The target is a DUF2255 family protein from Actinomycetes, possibly only one domain of the full sequence. The binder is a 63-residue miniprotein with a flexible N-terminal stretch followed by helices, the second of which begins near residue 34. Each mutant below was built on the best design found up to that point, called the current lead, and was compared with it. Every structure and every effect on binding described here was computed by a structure prediction model, not measured at the bench.

Target sequence: MTLAQARTQTCTVITRGRRTGAHHVTRVWFTVIDAHFYAASRRGLQGDWLQNALHSGSLEVRAMGSSWRGPASLVAVEDAPRVVEAFAEKYYKHPKVIAAWRQHAPTFVEVDLREQNAAT

Starting binder sequence: QDDLFEVDGFMSAKEVRRKMKKVIKLIKSGKASQEALEFFEFLNDYIEYMGMKKVAKEVKKLL

Predicted starting complex, target first:
Amino acid sequence: MTLAQARTQTCTVITRGRRTGAHHVTRVWFTVIDAHFYAASRRGLQGDWLQNALHSGSLEVRAMGSSWRGPASLVAVEDAPRVVEAFAEKYYKHPKVIAAWRQHAPTFVEVDLREQNAAT
Amino acid sequence: QDDLFEVDGFMSAKEVRRKMKKVIKLIKSGKASQEALEFFEFLNDYIEYMGMKKVAKEVKKLL
């Protein structure tokens, strides 16, 4: 993922439904730290895309016409403050959201992009 | 419009077509923000992964 691709406001995440196999296509806020992708789930564990990603163990990410896929997992609660601060750096124009996240972090998914294969 | 970029779950082909027409108009007029350009890319991904082949053909004609 290039610097330009990492600086877009949102990216697309694609998963497949656990029962149907149908695609779920969603926009998310994201940040990248040391080749690890982090996405915030507005609905937390209630979100279909997050549940699907955890079930399959992977997430497909698309930005600026390119795609990546990698192992996906929940960010542990003790690690969430570090991820919030990475989001704060990228989304500095949204201070009210960041302040809320510092009080109560959303659910984050981590994707390891180091060993990904393009899903074009 | 505030609701142009809002996606509340599943979108029908009719809704995707409507949003795509509006975004393309912004792009052609030179008024598309970075968010509009990102949303255009999202809609193309949505069309592809959801298998909306008719909408895909219509989008190509509009461009």
């Amino acid at each position: 993922m290039t610097l330009a691709q990492a600086r877009t406001q949102t990216c697309t995440v694609i998963t497949r439904g656990r029962r149907t196999g149908a695609h779920h296509v969603t926009r998310v806020w994201f940040t990248v730290i040391d080749a690890h992708f982090y996405a915030a789930s507005r609905r937390g564990l209630q979100g279909d895309w997050l549940q699907n990603a955890l079930h399959s163990g992977s997430l497909e990410v698309r930005a600026m016409g390119s795609s990546w896929r990698g192992p996906a997992s929940l960010v542990a609660v003790e690690d969430a403050p570090r991820v919030v601060e990475a989001f704060a750096e990228k989304y500095y124009k949204h201070p009210k959201v960041i302040a809320a996240w510092r009080q109560h972090a959303p659910t984050f998914v981590e994707v390891d992009l180091r060993e990904q294969n393009a899903a074009t | 419009q505030d609701d142009l970029f809002e996606v509340d779950g599943f979108m029908s082909a009719k809704e995707v077509r409507r949003k795509m027409k509006k975004v393309i108009k912004l792009i052609k007029s030179g008024k598309a923000s970075q968010e509009a350009l990102e949303f255009f890319e999202f809609l193309n991904d949505y069309i592809e992964y959801m298998g909306m082949k008719k909408v895909a053909k219509e989008v190509k004609k509009l461009l």

How the starting design sits is uncertain: the model did not settle on one placement against the target, so no contact could be assigned to any of its side chains.

The first mutant carried two mutations in the N-terminal loop, tyrosine in place of Phe5 and tyrosine in place of Phe10. What either phenylalanine touched was unknown. It would seem that the pair left predicted affinity for the target higher, and the double mutant became the current lead. The backbone of Tyr5 now hydrogen-bonded to the target's Arg27, while Tyr10 held no steady contact. The added hydroxyls may have suited an exposed loop better than bare rings, but the two mutations were not separated.

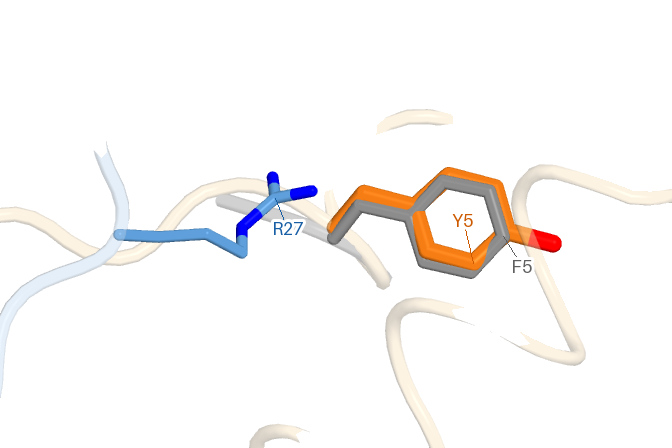
Tyrosine in place of Phe5, with the old side chain in gray, the new one in orange and the target's Arg27 in blue. Here and below, any dashes link polar atoms that lie close in one sampled model; the text goes by what most predictions agree on, which may be fewer bonds.

The second mutant put methionine in place of Phe42, on helix 2. In the current lead, Phe42 lay against the target's Thr12, Val25, Thr26 and Arg27. Basically, this mutation pushed predicted binding sharply downward, and the lead was retained. The model lost its settled pose, so Met42 had no contacts to read. Methionine is hydrophobic but lacks a ring, which suggests that greasiness alone could not replace the aromatic surface.

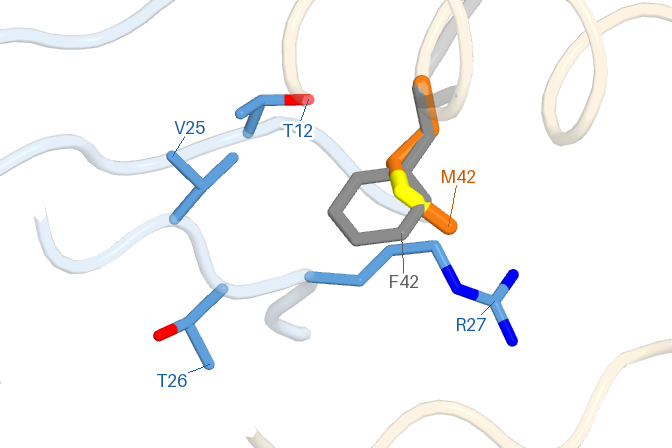
Methionine in place of Phe42, laid onto the earlier design's pose, near the target's Thr12, Val25, Thr26 and Arg27.

Next came aspartate in place of Glu41, a helix 2 residue that only grazed the target's Met64 and Gly65. With this mutation, the binder was predicted to grip the target about the same, and the lead stood. Asp41 made no steady contact. The shorter acid probably had little to lose, since the original contact was so slight.

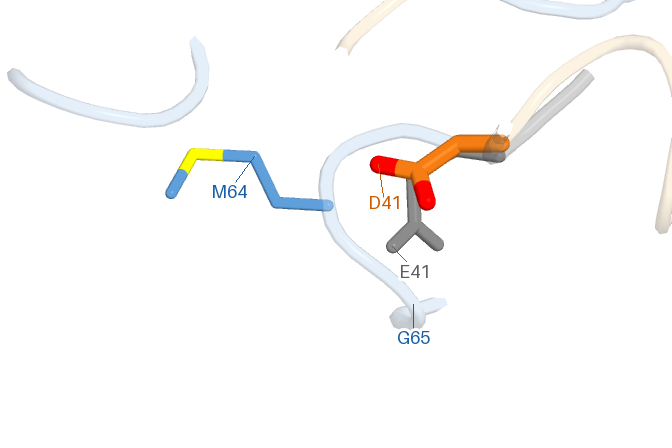
Aspartate in place of Glu41, near the target's Met64 and Gly65.

The same position then received leucine in place of Glu41, giving up the charge as well as the light touch on Met64 and Gly65. Against the target, the Leu41 variant was predicted to perform on par with the running best, which stayed in place. Leu41 also found no steady contact. In this lead, the negative charge at position 41 seems to have mattered little.

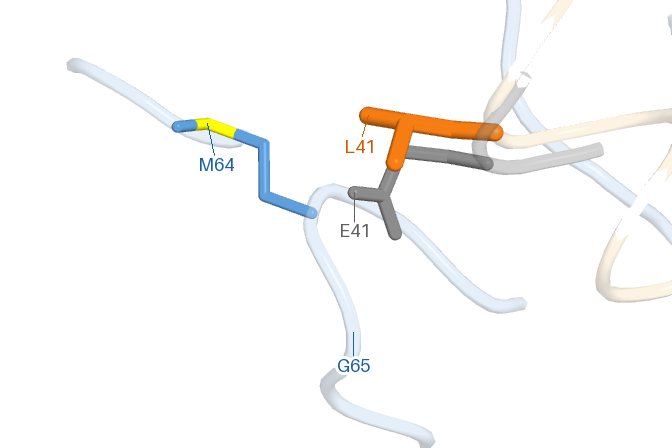
Leucine in place of Glu41, near the target's Met64 and Gly65.

Further along helix 2, alanine was placed in place of Tyr49. The tyrosine had rested on the target's Ile14, His23, Val25 and Arg62, with a side-chain hydrogen bond to Glu60 and a backbone hydrogen bond to His23. The predicted binding outcome, with the running best as the point of comparison, was a loss, and the lead was kept. No settled pose remained. Alanine is too small to fill the tyrosine's place and cannot make its side-chain hydrogen bond, which probably explains the decline.

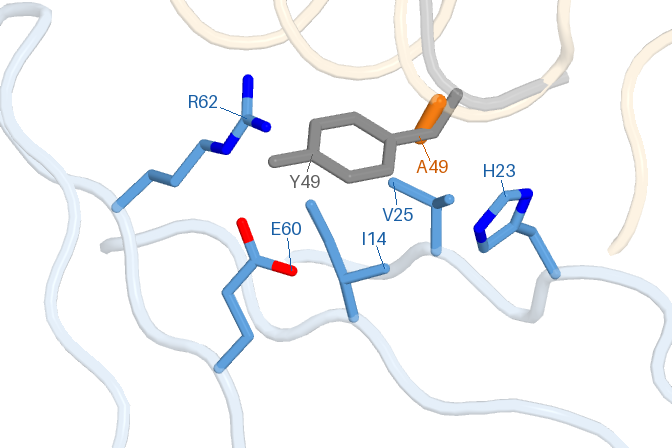
Alanine in place of Tyr49, near the target's Ile14, His23, Val25, Glu60 and Arg62.

Another mutant put methionine in place of Tyr49, restoring bulk at the same site but not the hydroxyl. Introduce it and what you got was a predicted decline in binding; the lead did not change. Again the pose was lost. Methionine offers length and greasiness but neither a ring nor a hydroxyl, and the absence of one or both may have been the problem.

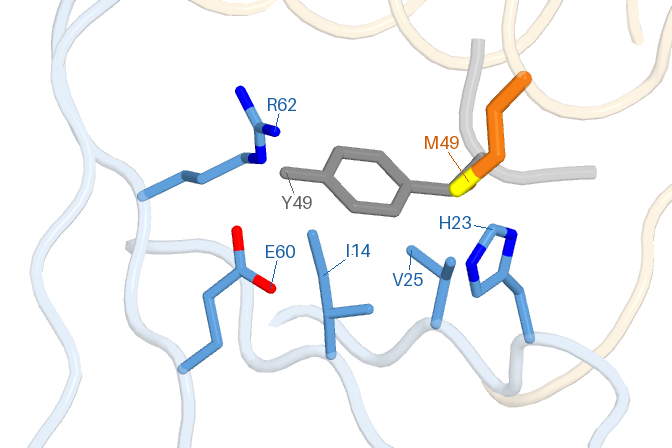
Methionine in place of Tyr49, near the target's Ile14, His23, Val25, Glu60 and Arg62.

The next mutant had tyrosine in place of Asp45. This helix 2 aspartate packed against the target's Arg62 and formed a salt bridge with it. It would seem that the mutation left predicted affinity far lower, so the lead remained. The model could not place the variant with confidence. Tyrosine is neutral at ordinary pH and cannot replace the ion pair, a likely part of the cost.

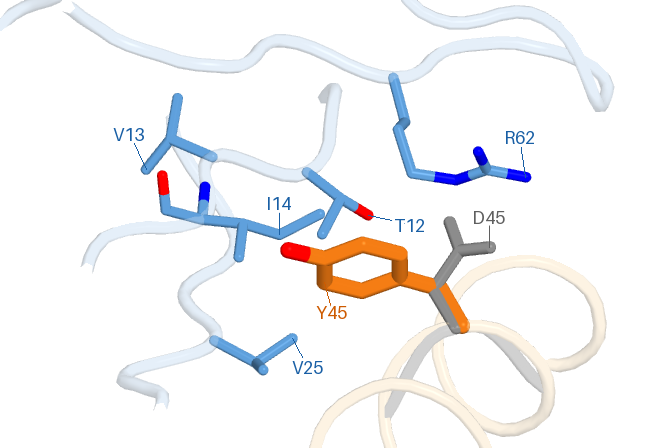
Tyrosine in place of Asp45, laid onto the earlier design's pose, near the target's Arg62 and Thr12.

Leucine in place of Phe39 came next. Phe39, on helix 2, packed on the target's Arg27. Basically, the mutation pushed predicted binding nowhere, and the lead carried on. Leu39 merely brushed Arg27, but elsewhere the binder's Asp8 gained a salt bridge with the target's Arg42, and its Glu38 a hydrogen bond to Thr10. Those gains may have offset the weaker packing.

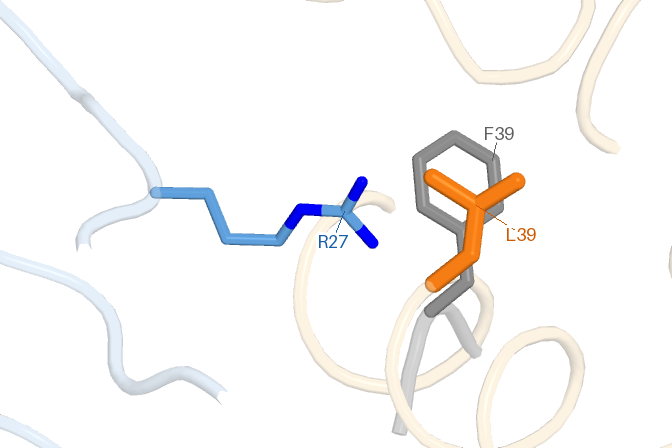
Leucine in place of Phe39, near the target's Arg27.

Position 45 was then changed again, with histidine in place of Asp45, putting the same salt bridge to the target's Arg62 at stake. With this mutation, the binder was predicted to grip the target much worse, and the lead was unchanged. The pose was lost here too. Histidine, neutral or positively charged, cannot pair with arginine as an acid does, which fits the result for tyrosine.

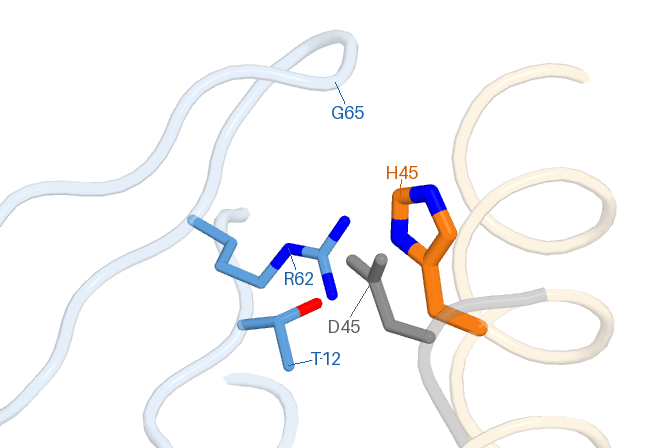
Histidine in place of Asp45, near the target's Arg62 and Thr12.

A double mutant combined leucine in place of Phe39 with tryptophan in place of Phe42. The first residue packed on the target's Arg27; the second covered Thr12, Val25, Thr26 and Arg27. Against the target, the variant was predicted to perform far worse than the running best, which was retained. No pose could be trusted. Since Leu39 alone had been neutral in this lead, suspicion falls on Trp42, alone or in combination; its larger ring system may not have fitted.

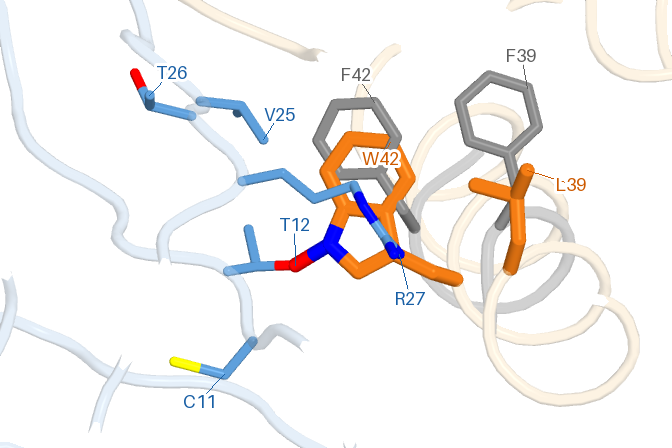
Leucine in place of Phe39 and tryptophan in place of Phe42, near the target's Thr12, Val25, Thr26 and Arg27.

Another pair joined isoleucine in place of Phe42 to lysine in place of Tyr46. Phe42 had its usual four target neighbors, and Tyr46, one helical turn on, packed on Val25. The predicted binding outcome, with the running best as the point of comparison, was a heavy loss, and the lead stood. The pose dissolved. Isoleucine lacks the ring, and lysine sets a charge near a hydrophobic valine; either could have contributed, and the pair does not say which did.

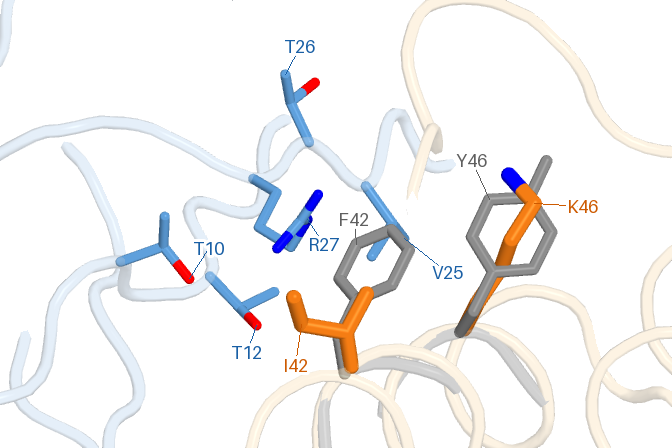
Isoleucine in place of Phe42 and lysine in place of Tyr46, laid onto the earlier design's pose, near the target's Thr12, Val25, Thr26 and Arg27.

The following mutant paired isoleucine in place of Glu38 with methionine in place of Phe42. Glu38 packed on the target's Thr8, and its side chain hydrogen-bonded to the backbone of Gln9 and Thr10; Phe42 packed as before. Introduce both and what you got was a steep predicted decline in binding, leaving the lead as it was. No contacts could be read. Met42 alone had already been as damaging in kind, so the effect of Ile38 remains unknown.

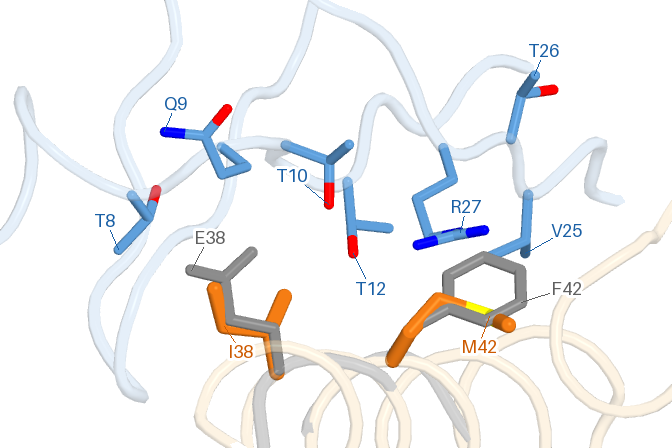
Isoleucine in place of Glu38 and methionine in place of Phe42, laid onto the earlier design's pose, near the target's Gln9, Thr10, Thr12 and Val25.

Position 38 was then tested by itself, with serine in place of Glu38 and the same contacts to Thr8, Gln9 and Thr10 at risk. It would seem that this mutation left predicted affinity far higher, and the Ser38 variant became the current lead. Ser38 hydrogen-bonded to Thr10, both its side chain and its backbone. Elsewhere, the binder's Glu35 packed on Gln9, Asp45 on Thr12, and Glu48 formed a salt bridge with Arg62. A small, neutral hydroxyl may have suited this polar patch better than a longer, charged acid.

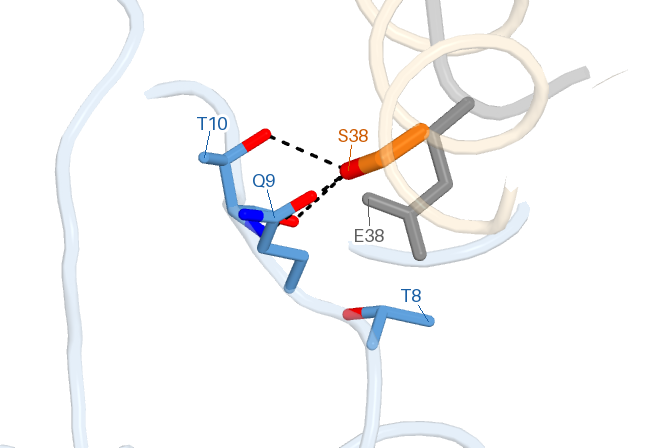
Serine in place of Glu38, near the target's Thr8, Gln9 and Thr10.

On this new lead, phenylalanine in place of Tyr46 was combined with asparagine in place of Glu48. Tyr46 packed on the target's Val25, and Glu48 held the salt bridge with Arg62. Basically, the pair pushed predicted binding downward, and the Ser38 lead was kept. Phe46 still packed on Val25, but Asn48 had no steady contact. The lost ion pair is a plausible cause, though the missing Tyr46 hydroxyl cannot be excluded.

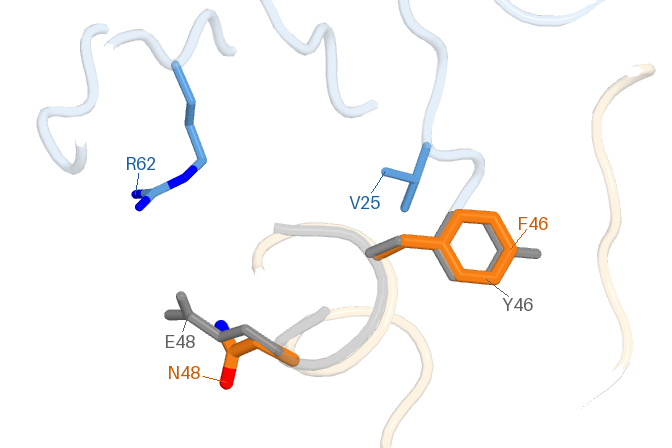
Phenylalanine in place of Tyr46 and asparagine in place of Glu48, near the target's Val25 and Arg62.

Next, asparagine in place of Asp8 was joined to aspartate in place of Tyr46. Asp8, in the loop, just reached the target's Arg43, while Tyr46 packed on Val25. With these mutations, the binder was predicted to grip the target far worse, and the lead stayed. The pose was lost. A charged Asp46 would sit poorly beside valine, a likely contributor, but the two changes were never separated.

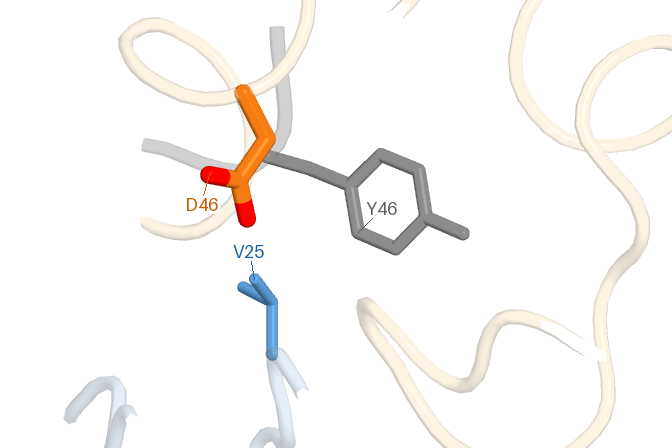
Aspartate in place of Tyr46, laid onto the earlier design's pose, near the target's Val25.

Isoleucine in place of Glu41 returned to a position where the glutamate now packed on the target's Met64. Against the target, the Ile41 variant was predicted to perform far worse than the running best, so the lead held. Ile41 only skimmed Met64, and the binder's Tyr49 lost its packing on His23. These modest changes do not fully explain so large a drop, especially as leucine had been tolerated here in the earlier lead.

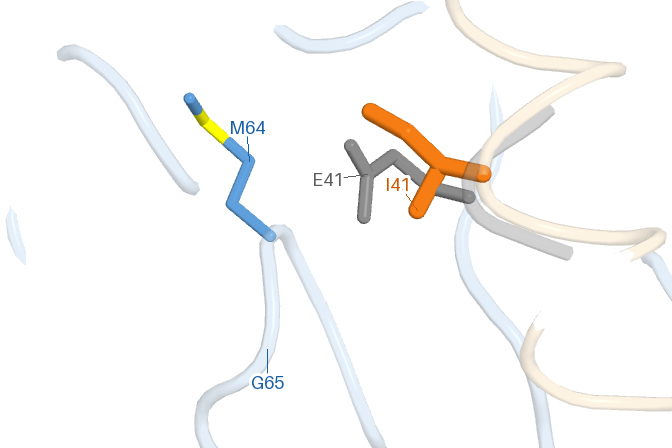
Isoleucine in place of Glu41, near the target's Met64 and Gly65.

Isoleucine in place of Tyr49 followed. In this lead the tyrosine packed on the target's Ile14, His23, Glu60 and Arg62, hydrogen-bonded to Glu60 and Arg62 through its side chain, and to His23 through its backbone. The predicted binding outcome, with the running best as the point of comparison, was a wash, and the lead did not change. Ile49 packed on Ile14, His23 and Val25 and kept the backbone bond. Its hydrophobic packing may have made up for the lost side-chain hydrogen bonds.

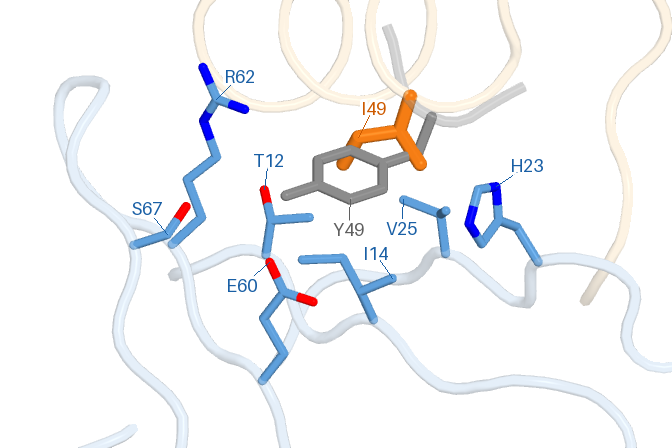
Isoleucine in place of Tyr49, near the target's Ile14, His23, Val25, Glu60 and Arg62.

Another double mutant set asparagine in place of Phe42 and tryptophan in place of Tyr49, altering both of these well-buried contacts at once. Introduce them and what you got was a severe predicted decline in binding; the lead remained. The model found no settled pose. Polar asparagine is a poor stand-in for a phenylalanine ring, but the share owed to Trp49 is unknown.

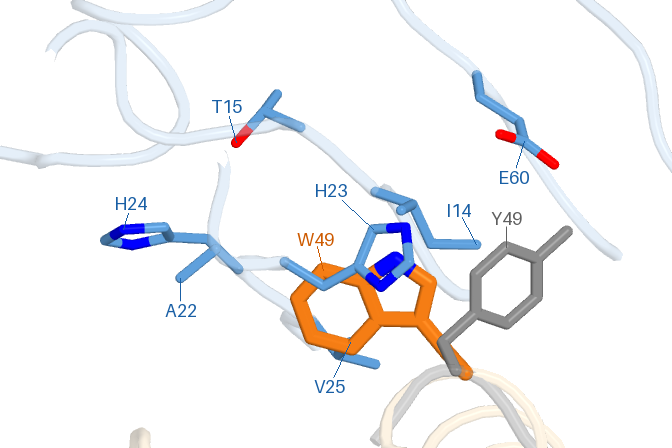
Tryptophan in place of Tyr49, laid onto the earlier design's pose, near the target's Ile14, His23, Val25 and Glu60.

Then came glycine in place of Phe39, whose ring packed on the target's Arg27. It would seem that this mutation left predicted affinity far higher, and the Gly39 variant became the current lead. Gly39 scarcely met Arg27, and the whole pose shifted. Tyr5 exchanged its backbone bond to Arg27 for a backbone-to-backbone one with Trp29, and packed on Trp29 and Ala40; Ser38 lost its side-chain bond to the backbone of Thr10. Removing the bulky ring may have allowed the new placement, although glycine often weakens helices.

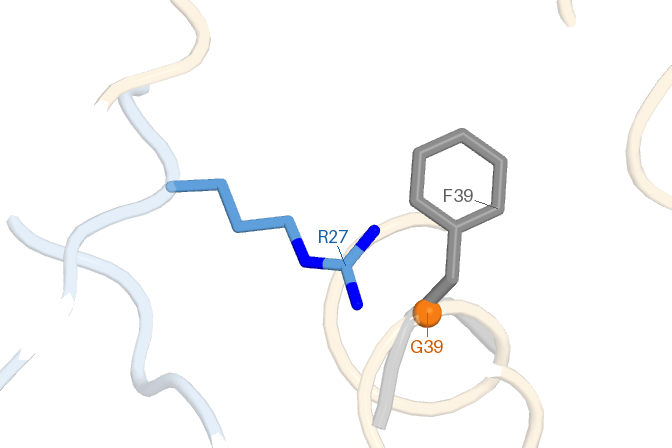
Glycine in place of Phe39, near the target's Arg27.

That variant was the overall best, predicted to bind far better than the starting design and placed with confidence. It carries four mutations: Tyr5, Tyr10, Ser38 and Gly39.

Final binder sequence: QDDLYEVDGYMSAKEVRRKMKKVIKLIKSGKASQEALSGFEFLNDYIEYMGMKKVAKEVKKLL

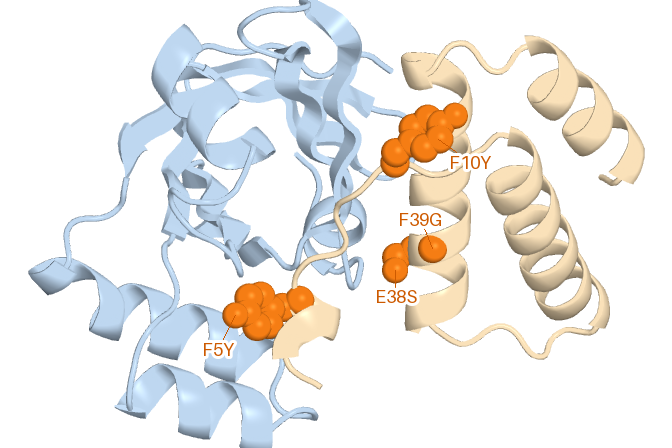
The whole final complex, with the target in pale blue, the binder in pale orange, and the side chains that differ from the start as orange spheres.

Taken together, the predictions favor a binder that joins a loop to one face of helix 2. In the loop, Tyr5 and its neighbors run along the target's Arg27 to Arg42, partly through backbone hydrogen bonds. On the helix, position 42 wants phenylalanine, against Thr12, Val25, Thr26 and Arg27: methionine failed alone, and tryptophan, isoleucine and asparagine failed in company. Position 45 wants an acid for Arg62, as neither tyrosine nor histidine would do. Glu48 also pairs with Arg62, though its value was tested only alongside another change. Position 46 probably wants an aromatic ring over Val25 and no charge, again on paired evidence. Position 49 favors tyrosine, with isoleucine its equal in the later lead; alanine and methionine fell short in the earlier one. Near Gln9 and Thr10, position 38 favors small, polar serine over glutamate. Position 39 needs no bulk, and glycine was predicted best there. Position 41 is forgiving of aspartate and leucine, at least in the earlier lead, but isoleucine is best avoided.